Mutating a minibinder against a LysR family transcriptional regulator

The starting design is an 81-residue minibinder that lays a helix along a helix of its target, a LysR family transcriptional regulator from Bacteroidota, and pairs a strand with one of the target's strands. All structures and effects described here are computed predictions of the interface, not measurements.

Target: MAGSKGSKYYDTFLHYTVWLENRSTGRVVDEQLFRLLKAVEESGSLTSAADSLDLSYRKAWGDLKKASELLGFPLVETTRGGKEGGHTRLTTDGRELVQAMEELREDITLAIHRVTKKFFHKINH

Starting design: MDDIKITRTPDYIKVENPDLGITVISPRKDPISEEEFLELSLELMEIYAKHKEKHKSDDEEPLKLVILISSDDDDDDDDDD

Predicted complex (target, then binder):
Amino acid sequence: MAGSKGSKYYDTFLHYTVWLENRSTGRVVDEQLFRLLKAVEESGSLTSAADSLDLSYRKAWGDLKKASELLGFPLVETTRGGKEGGHTRLTTDGRELVQAMEELREDITLAIHRVTKKFFHKINH
Amino acid sequence: MDDIKITRTPDYIKVENPDLGITVISPRKDPISEEEFLELSLELMEIYAKHKEKHKSDDEEPLKLVILISSDDDDDDDDDD
């Protein structure tokens, strides 16, 4: 009986944004870059990945190059495909970054759930 | 014990651990209480500490993790493509 009305309301309210930043240069790995890397991994094409996120190719490439320079390692690699263009895939370091961010985001989501569950319990006594 | 810094303004509350390189921020309008936000922040810091140890992250000294807790759609940044 307890908590049915209050729990629905609070479950839908909390969100989070997570990013890595450098104090001197600002954001290095934000949510858009994370999504871009995942889209490259899934499609093998920076053009397709950029389109799926409503980004221009130039912006997507520029963001990837900037992040790689700030991090000190390449995130993607491109192979030439003749006049059809090349393929783009994650480097080993790029894949490890995506995996680390995915694991971190999952743990953040679980922590938020635990705290909101305790809040609902207190309210519904 | 004193590695945690809490900043309170009329607009937000922010909890920082400079040694760990993590910041957690919440707007004052969130439905979560300050007590619950502080509890959440400490859990997130323990999580990040385990992640850093697991991944041997000694070289990312200048990088910090920022987590912004938010509620509902705020209108400030959602119109960009």

The binder's strand runs through K64, V66, L68 and S70, which make backbone hydrogen bonds to target E21, W19, T17 and H15. On the binder's helix, L40, L44 and Y48 cover a hydrophobic stripe from target L104 to V115, with salt bridges alongside. Each variant mutates the best design so far.

E36D shortens a helix glutamate that rests against target F119. Under this mutation, predicted affinity holds steady. The aspartate trades F119 for salt bridges with target K118 and K122, apparently an even exchange.

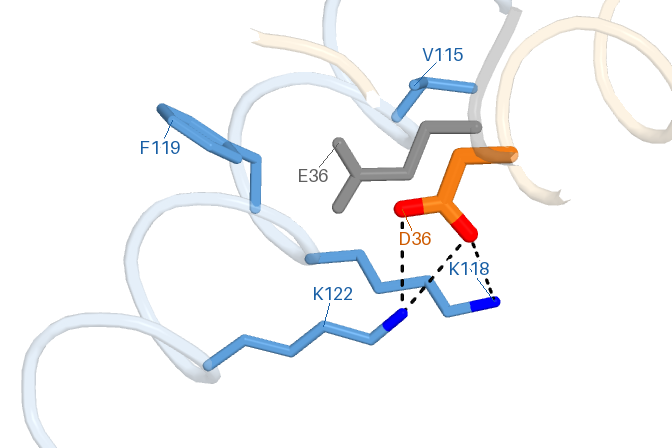
E36D, with the old side chain gray, the new one orange, and target V115, K118, F119 and K122 blue. Here and below, any dashes link polar atoms that lie close in one sampled model; a bond that most other predictions lack is treated as absent in the text.

K64E/I67F alters the strand, where K64 forms a salt bridge with target E21 and I67 touches target V18 and I108. With both in place, predicted binding falls. E64 pairs with target R23 but sits near the like charge of E21, while F67 keeps the isoleucine's partners. Repulsion, crowding by the ring or both could be responsible.

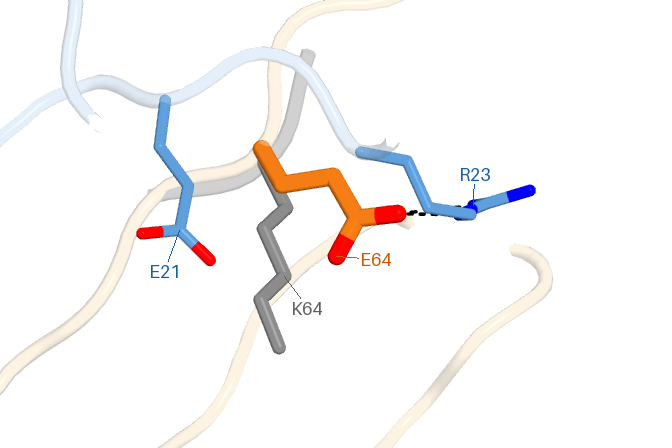
K64E beside target E21 and R23.

K64Q removes the charge from that same partner of target E21. It is worth a look, because it doesn't move predicted binding. Glutamine hydrogen-bonds to E21 and keeps the backbone pairing, so the salt bridge seems dispensable.

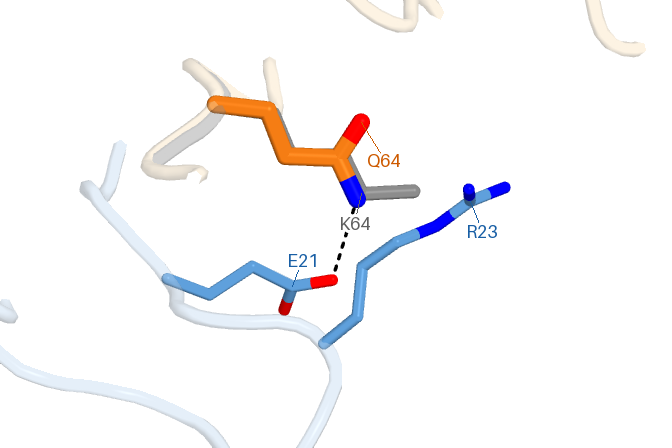
K64Q beside target E21 and R23.

L40I/L44Y changes the middle of the helix, where L40 contacts target A111, I112 and V115, and L44 contacts I108. The predicted effect on binding is a large reduction. I40 retains only V115, while Y44 touches I108 and A111. A beta-branched residue and a large polar ring may fit this stripe poorly, though their shares can't be separated.

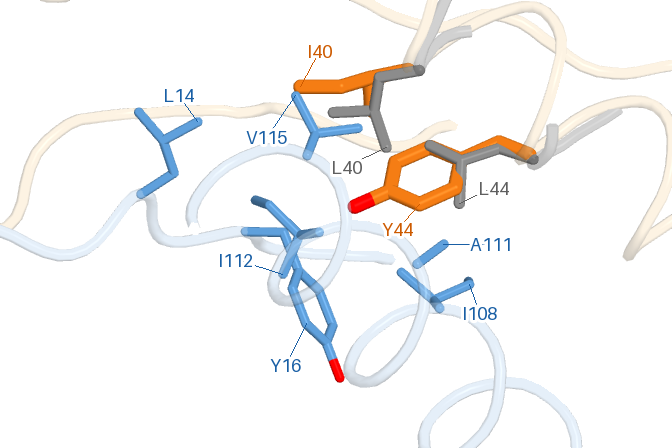
L40I/L44Y among target I108, A111, I112 and V115.

E35D/E43Q changes helix residues E35, which has no consistent partner, and E43, which forms a salt bridge with target R114. Under this pair, modelled affinity holds steady. D35 stays uninvolved, while Q43 hydrogen-bonds to R114 and leans on target V115, plausibly making up for the lost charge pair.

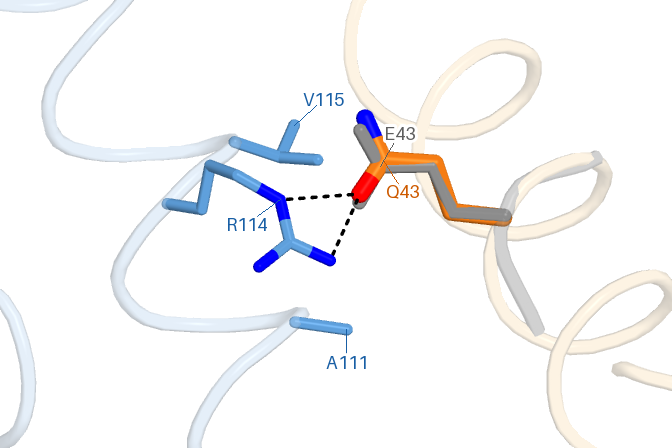
E43Q near target A111, R114 and V115.

P62N/L63Y sits in the loop before the strand, where P62 grazes target E21, N22 and R23, and L63 touches N22. With these mutations, predicted binding stays level. N62 makes a backbone hydrogen bond to target R23, and Y63 reaches target L20, N22, V28, L71 and the backbone of L70. Binder H51 loses its hydrogen bond to target D107 and binder K64 its salt bridge, which may cancel the gains.

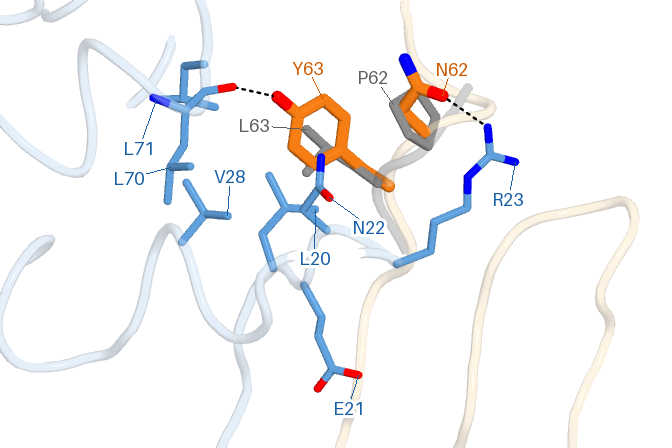
P62N/L63Y with target L20, N22, R23, V28, L70 and L71.

L63H replaces only the leucine next to target N22. It doesn't move predicted binding. Histidine touches target E21, N22 and V28, but binder H51 lets go of target E103 and D107, perhaps another even trade.

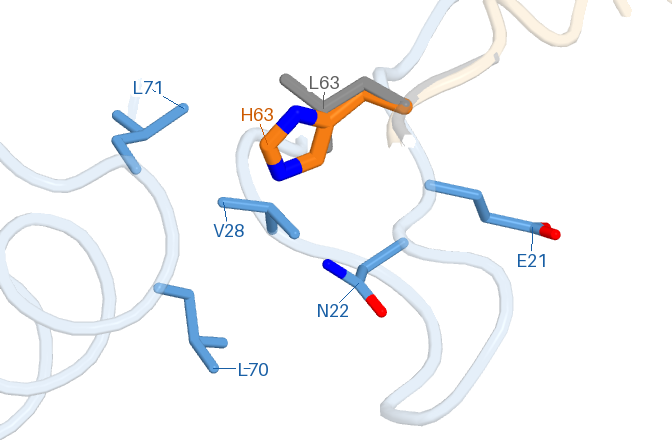
L63H near target E21, N22 and V28.

H51D replaces a helix histidine that lies against target E103 and L104 and hydrogen-bonds to D107. Judged against the best design so far, the effect is a reduction in predicted binding. Aspartate gives up those contacts and brings negative charge close to E103 and D107. Since other variants lose the hydrogen bond without a net cost, repulsion and lost packing are the likelier causes.

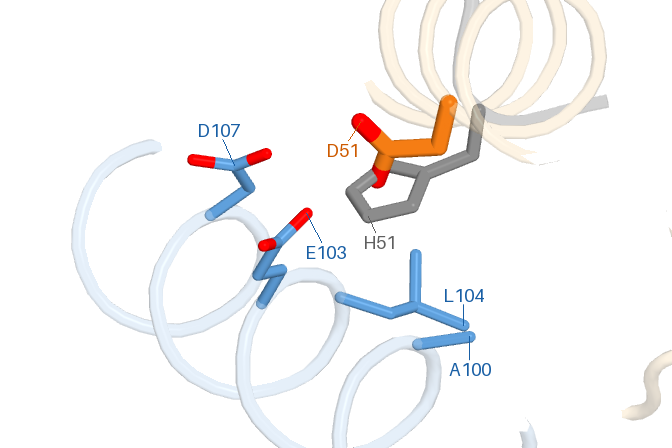
H51D facing target A100, E103, L104 and D107.

E43L/L44Y replaces the glutamate paired with target R114 and the leucine on target I108. Under these mutations, predicted affinity goes down sharply. The binder can't be placed reliably, so there are no new contacts to interpret. L44Y is shared with the earlier large drop, which makes it a suspect, but it hasn't been tested alone.

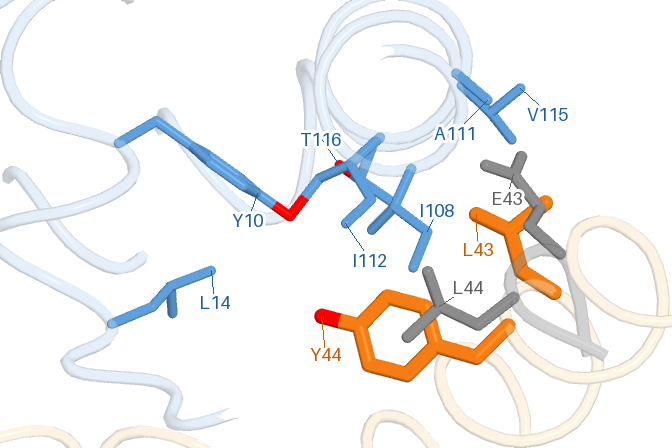
E43L/L44Y with target I108, A111, I112 and V115.

P31L/D72Y changes a loop proline lying on target F13 and L14 and a strand aspartate that skims target H15. With both in place, computed binding stays level. L31 keeps only F13, while Y72 touches target T12 and F13 and makes a backbone hydrogen bond to F13. Gains and losses at this edge may simply balance.

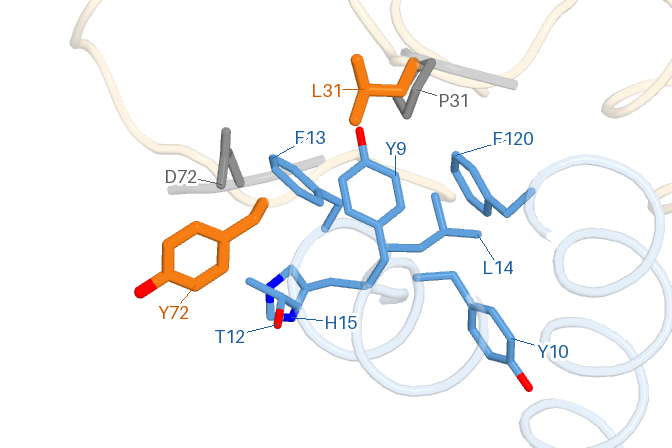
P31L/D72Y around target T12, F13, L14 and H15.

L63N puts a small amide in place of the leucine touching target N22. Predicted binding doesn't move. Asparagine hydrogen-bonds to N22, and binder K64 loses its salt bridge. This loop position appears to accept quite varied chemistry.

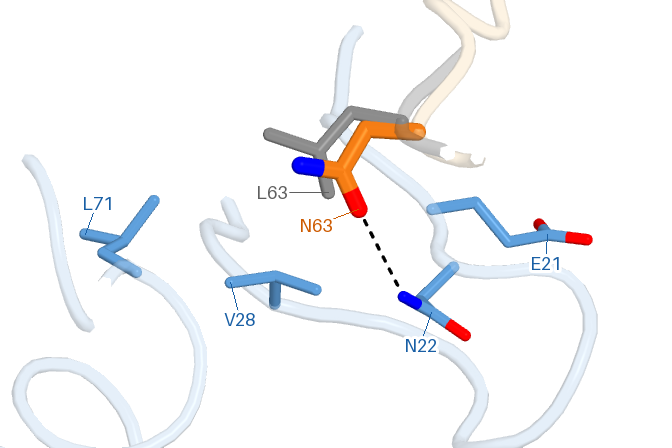
L63N near target E21, N22, V28 and L71.

K64M/L68V changes the lysine paired with target E21 and a strand leucine resting on target W19. The predicted effect on binding is neutral. M64 keeps only its backbone bond to E21, and V68 still touches W19 and bonds to the backbone of target T17. The strand pairing probably matters more here than these particular side chains.

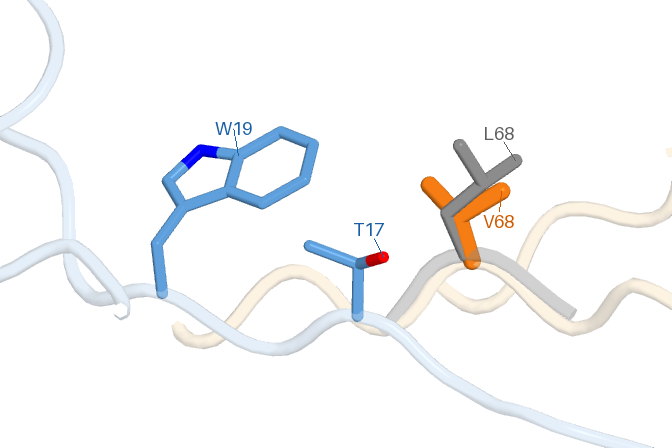
L68V beside target T17 and W19.

E36L/K64R replaces the glutamate on target F119 and the lysine on target E21. Under this pair, predicted affinity goes up, and the variant replaces the starting design as the best so far. L36 contacts target V115 as well as F119. Nearby, binder E39 and E43 also settle against V115, and binder E35 pairs with target K122. R64 keeps the lysine's contacts, although close to positively charged target R23. Better coverage of the hydrophobic patch is a plausible explanation, but neither mutation is tested alone.

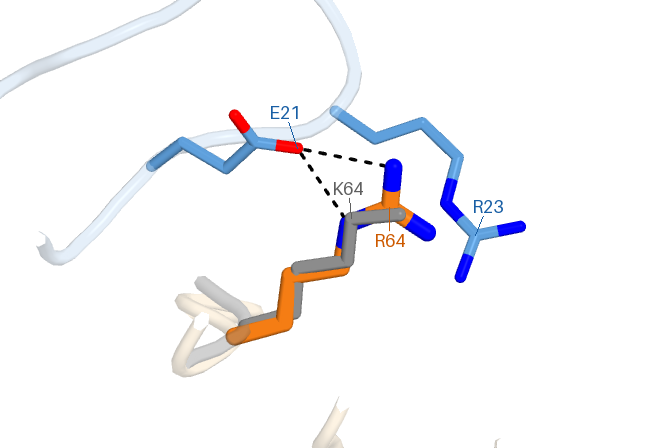
K64R beside target E21 and R23.

K54Y/I67Y replaces a helix lysine paired with target E103 and the strand isoleucine touching target V18 and I108. With both tyrosines in place, predicted binding falls steeply, and no dependable binding arrangement emerges. Position 67 meets both the target's strand and its helix, so a polar ring may not fit there. Removing the salt bridge could also contribute.

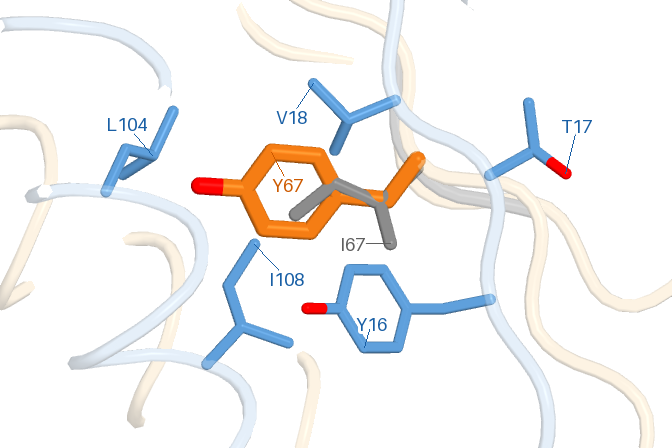
I67Y among target Y16, V18, L104 and I108.

I69V trims a strand residue that only brushes target L14, H15, Y16 and I112. It leaves expected binding where it was. Valine rests against L14, suggesting that the extra methyl group adds little.

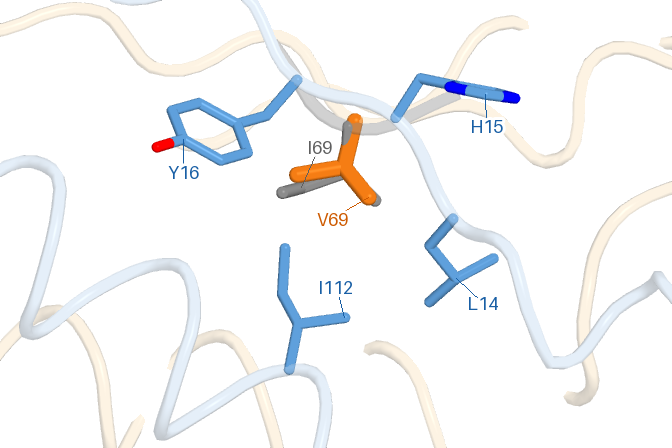
I69V with target L14, H15, Y16 and I112.

H55K changes a helix histidine that, in the best design so far, touches target A100 and hydrogen-bonds to E103. The effect on predicted binding is neutral. Lysine finds no lasting partner, so those contacts seem peripheral.

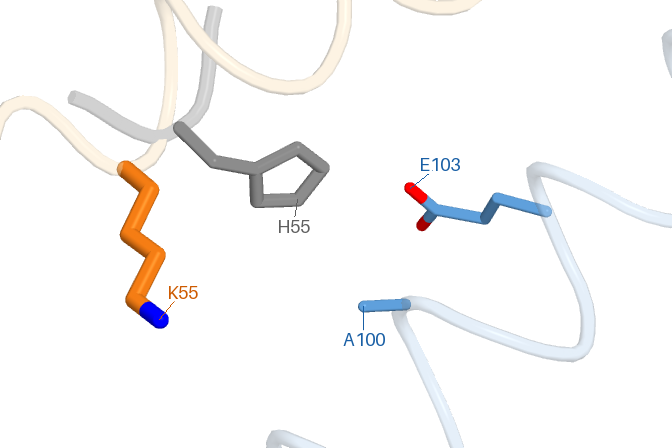
H55K near target A100 and E103.

D72N neutralizes a strand aspartate whose backbone now bonds to that of target F13. Under this mutation, modelled affinity holds steady. N72 only grazes F13, and binder H51 slips off target L104. The pairing at this end of the strand appears to contribute little.

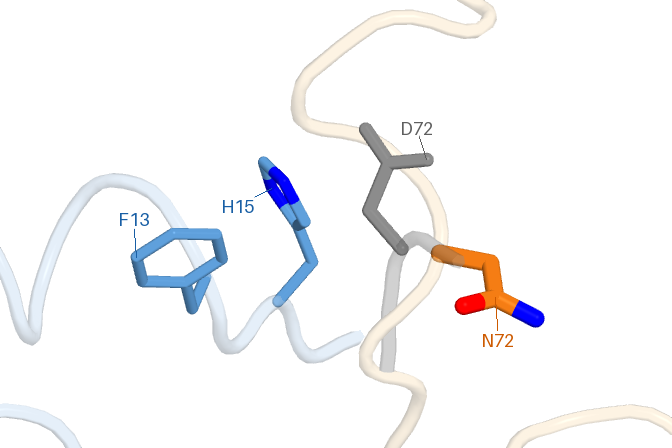
D72N beside target F13 and H15.

E35R reverses the charge of the helix glutamate paired with target K122. With it in place, predicted binding stays level. Arginine makes no consistent contact. The lost salt bridge may be worth little, as is common when water competes for both charges.

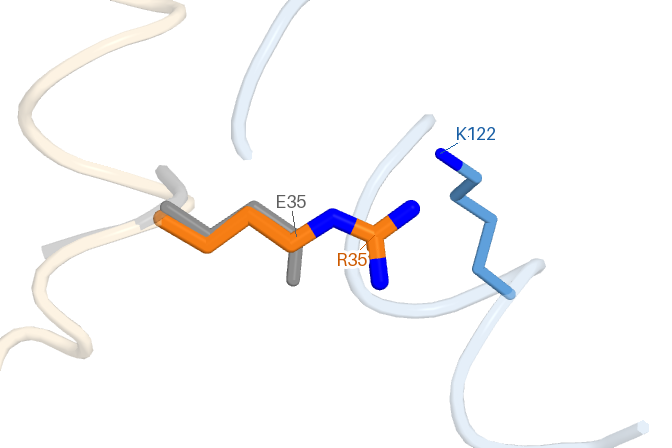
E35R with target K122.

S33P changes a loop serine just before the helix that has no regular contact with the target. It is worth a look, because it improves predicted binding, and it is carried forward. Proline lies against target F119, although binder E39 loses its salt bridge to target K118 and binder L40 its contact with target A111. Proline rings sit well on aromatic faces, and this one may also stiffen the loop.

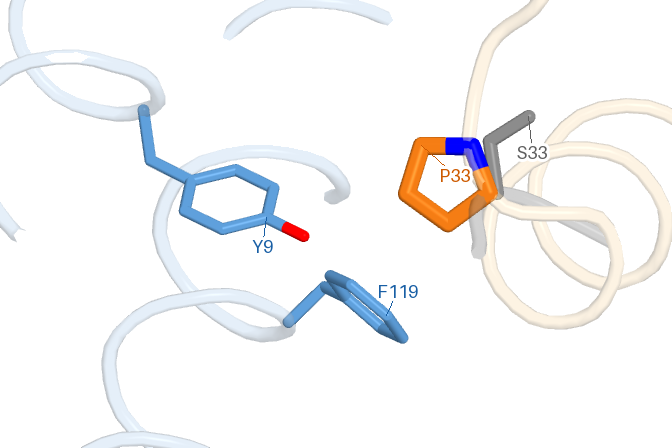
S33P near target Y9 and F119.

The best design overall carries S33P/E36L/K64R. It is predicted to bind far better than the starting design, with a confidently modelled interface.

Final design: MDDIKITRTPDYIKVENPDLGITVISPRKDPIPEELFLELSLELMEIYAKHKEKHKSDDEEPLRLVILISSDDDDDDDDDD

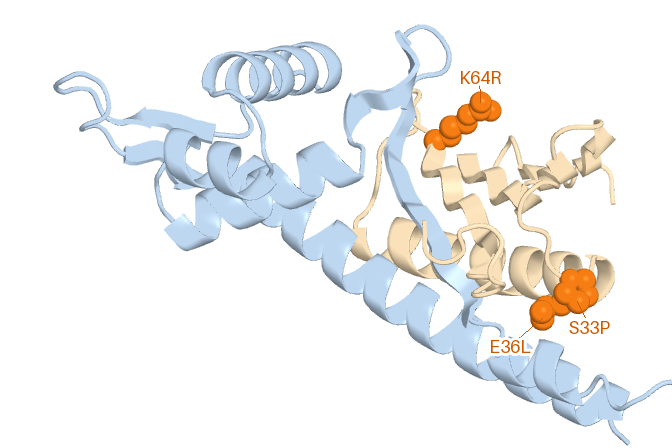
The whole final complex, with the target pale blue, the binder pale orange and the side chains changed by S33P/E36L/K64R as orange spheres.

For this target, the predictions favor a binder that pairs its strand backbone at 64, 66, 68 and 70 with target H15 to E21 and covers the neighboring helix with nonpolar side chains. Binder L40, L44, Y48, L65 and I67 form that core. Proline at 33 and leucine at 36, the latter tested only alongside R64, extend it over target V115 and F119. Around the rim, positions 35, 55, 63, 69 and 72 tolerate the replacements tried, and extra contacts there don't necessarily help. Position 64 accepts positive or neutral side chains.

The predictions argue against negative charge at 51, where histidine suits the surroundings of target E103 and D107. With less certainty, because the mutations come in pairs, they also disfavor an acid at 64, isoleucine at 40 and aromatic rings at 44 or 67, so leucine at 40 and 44 and isoleucine at 67 are the safer choices.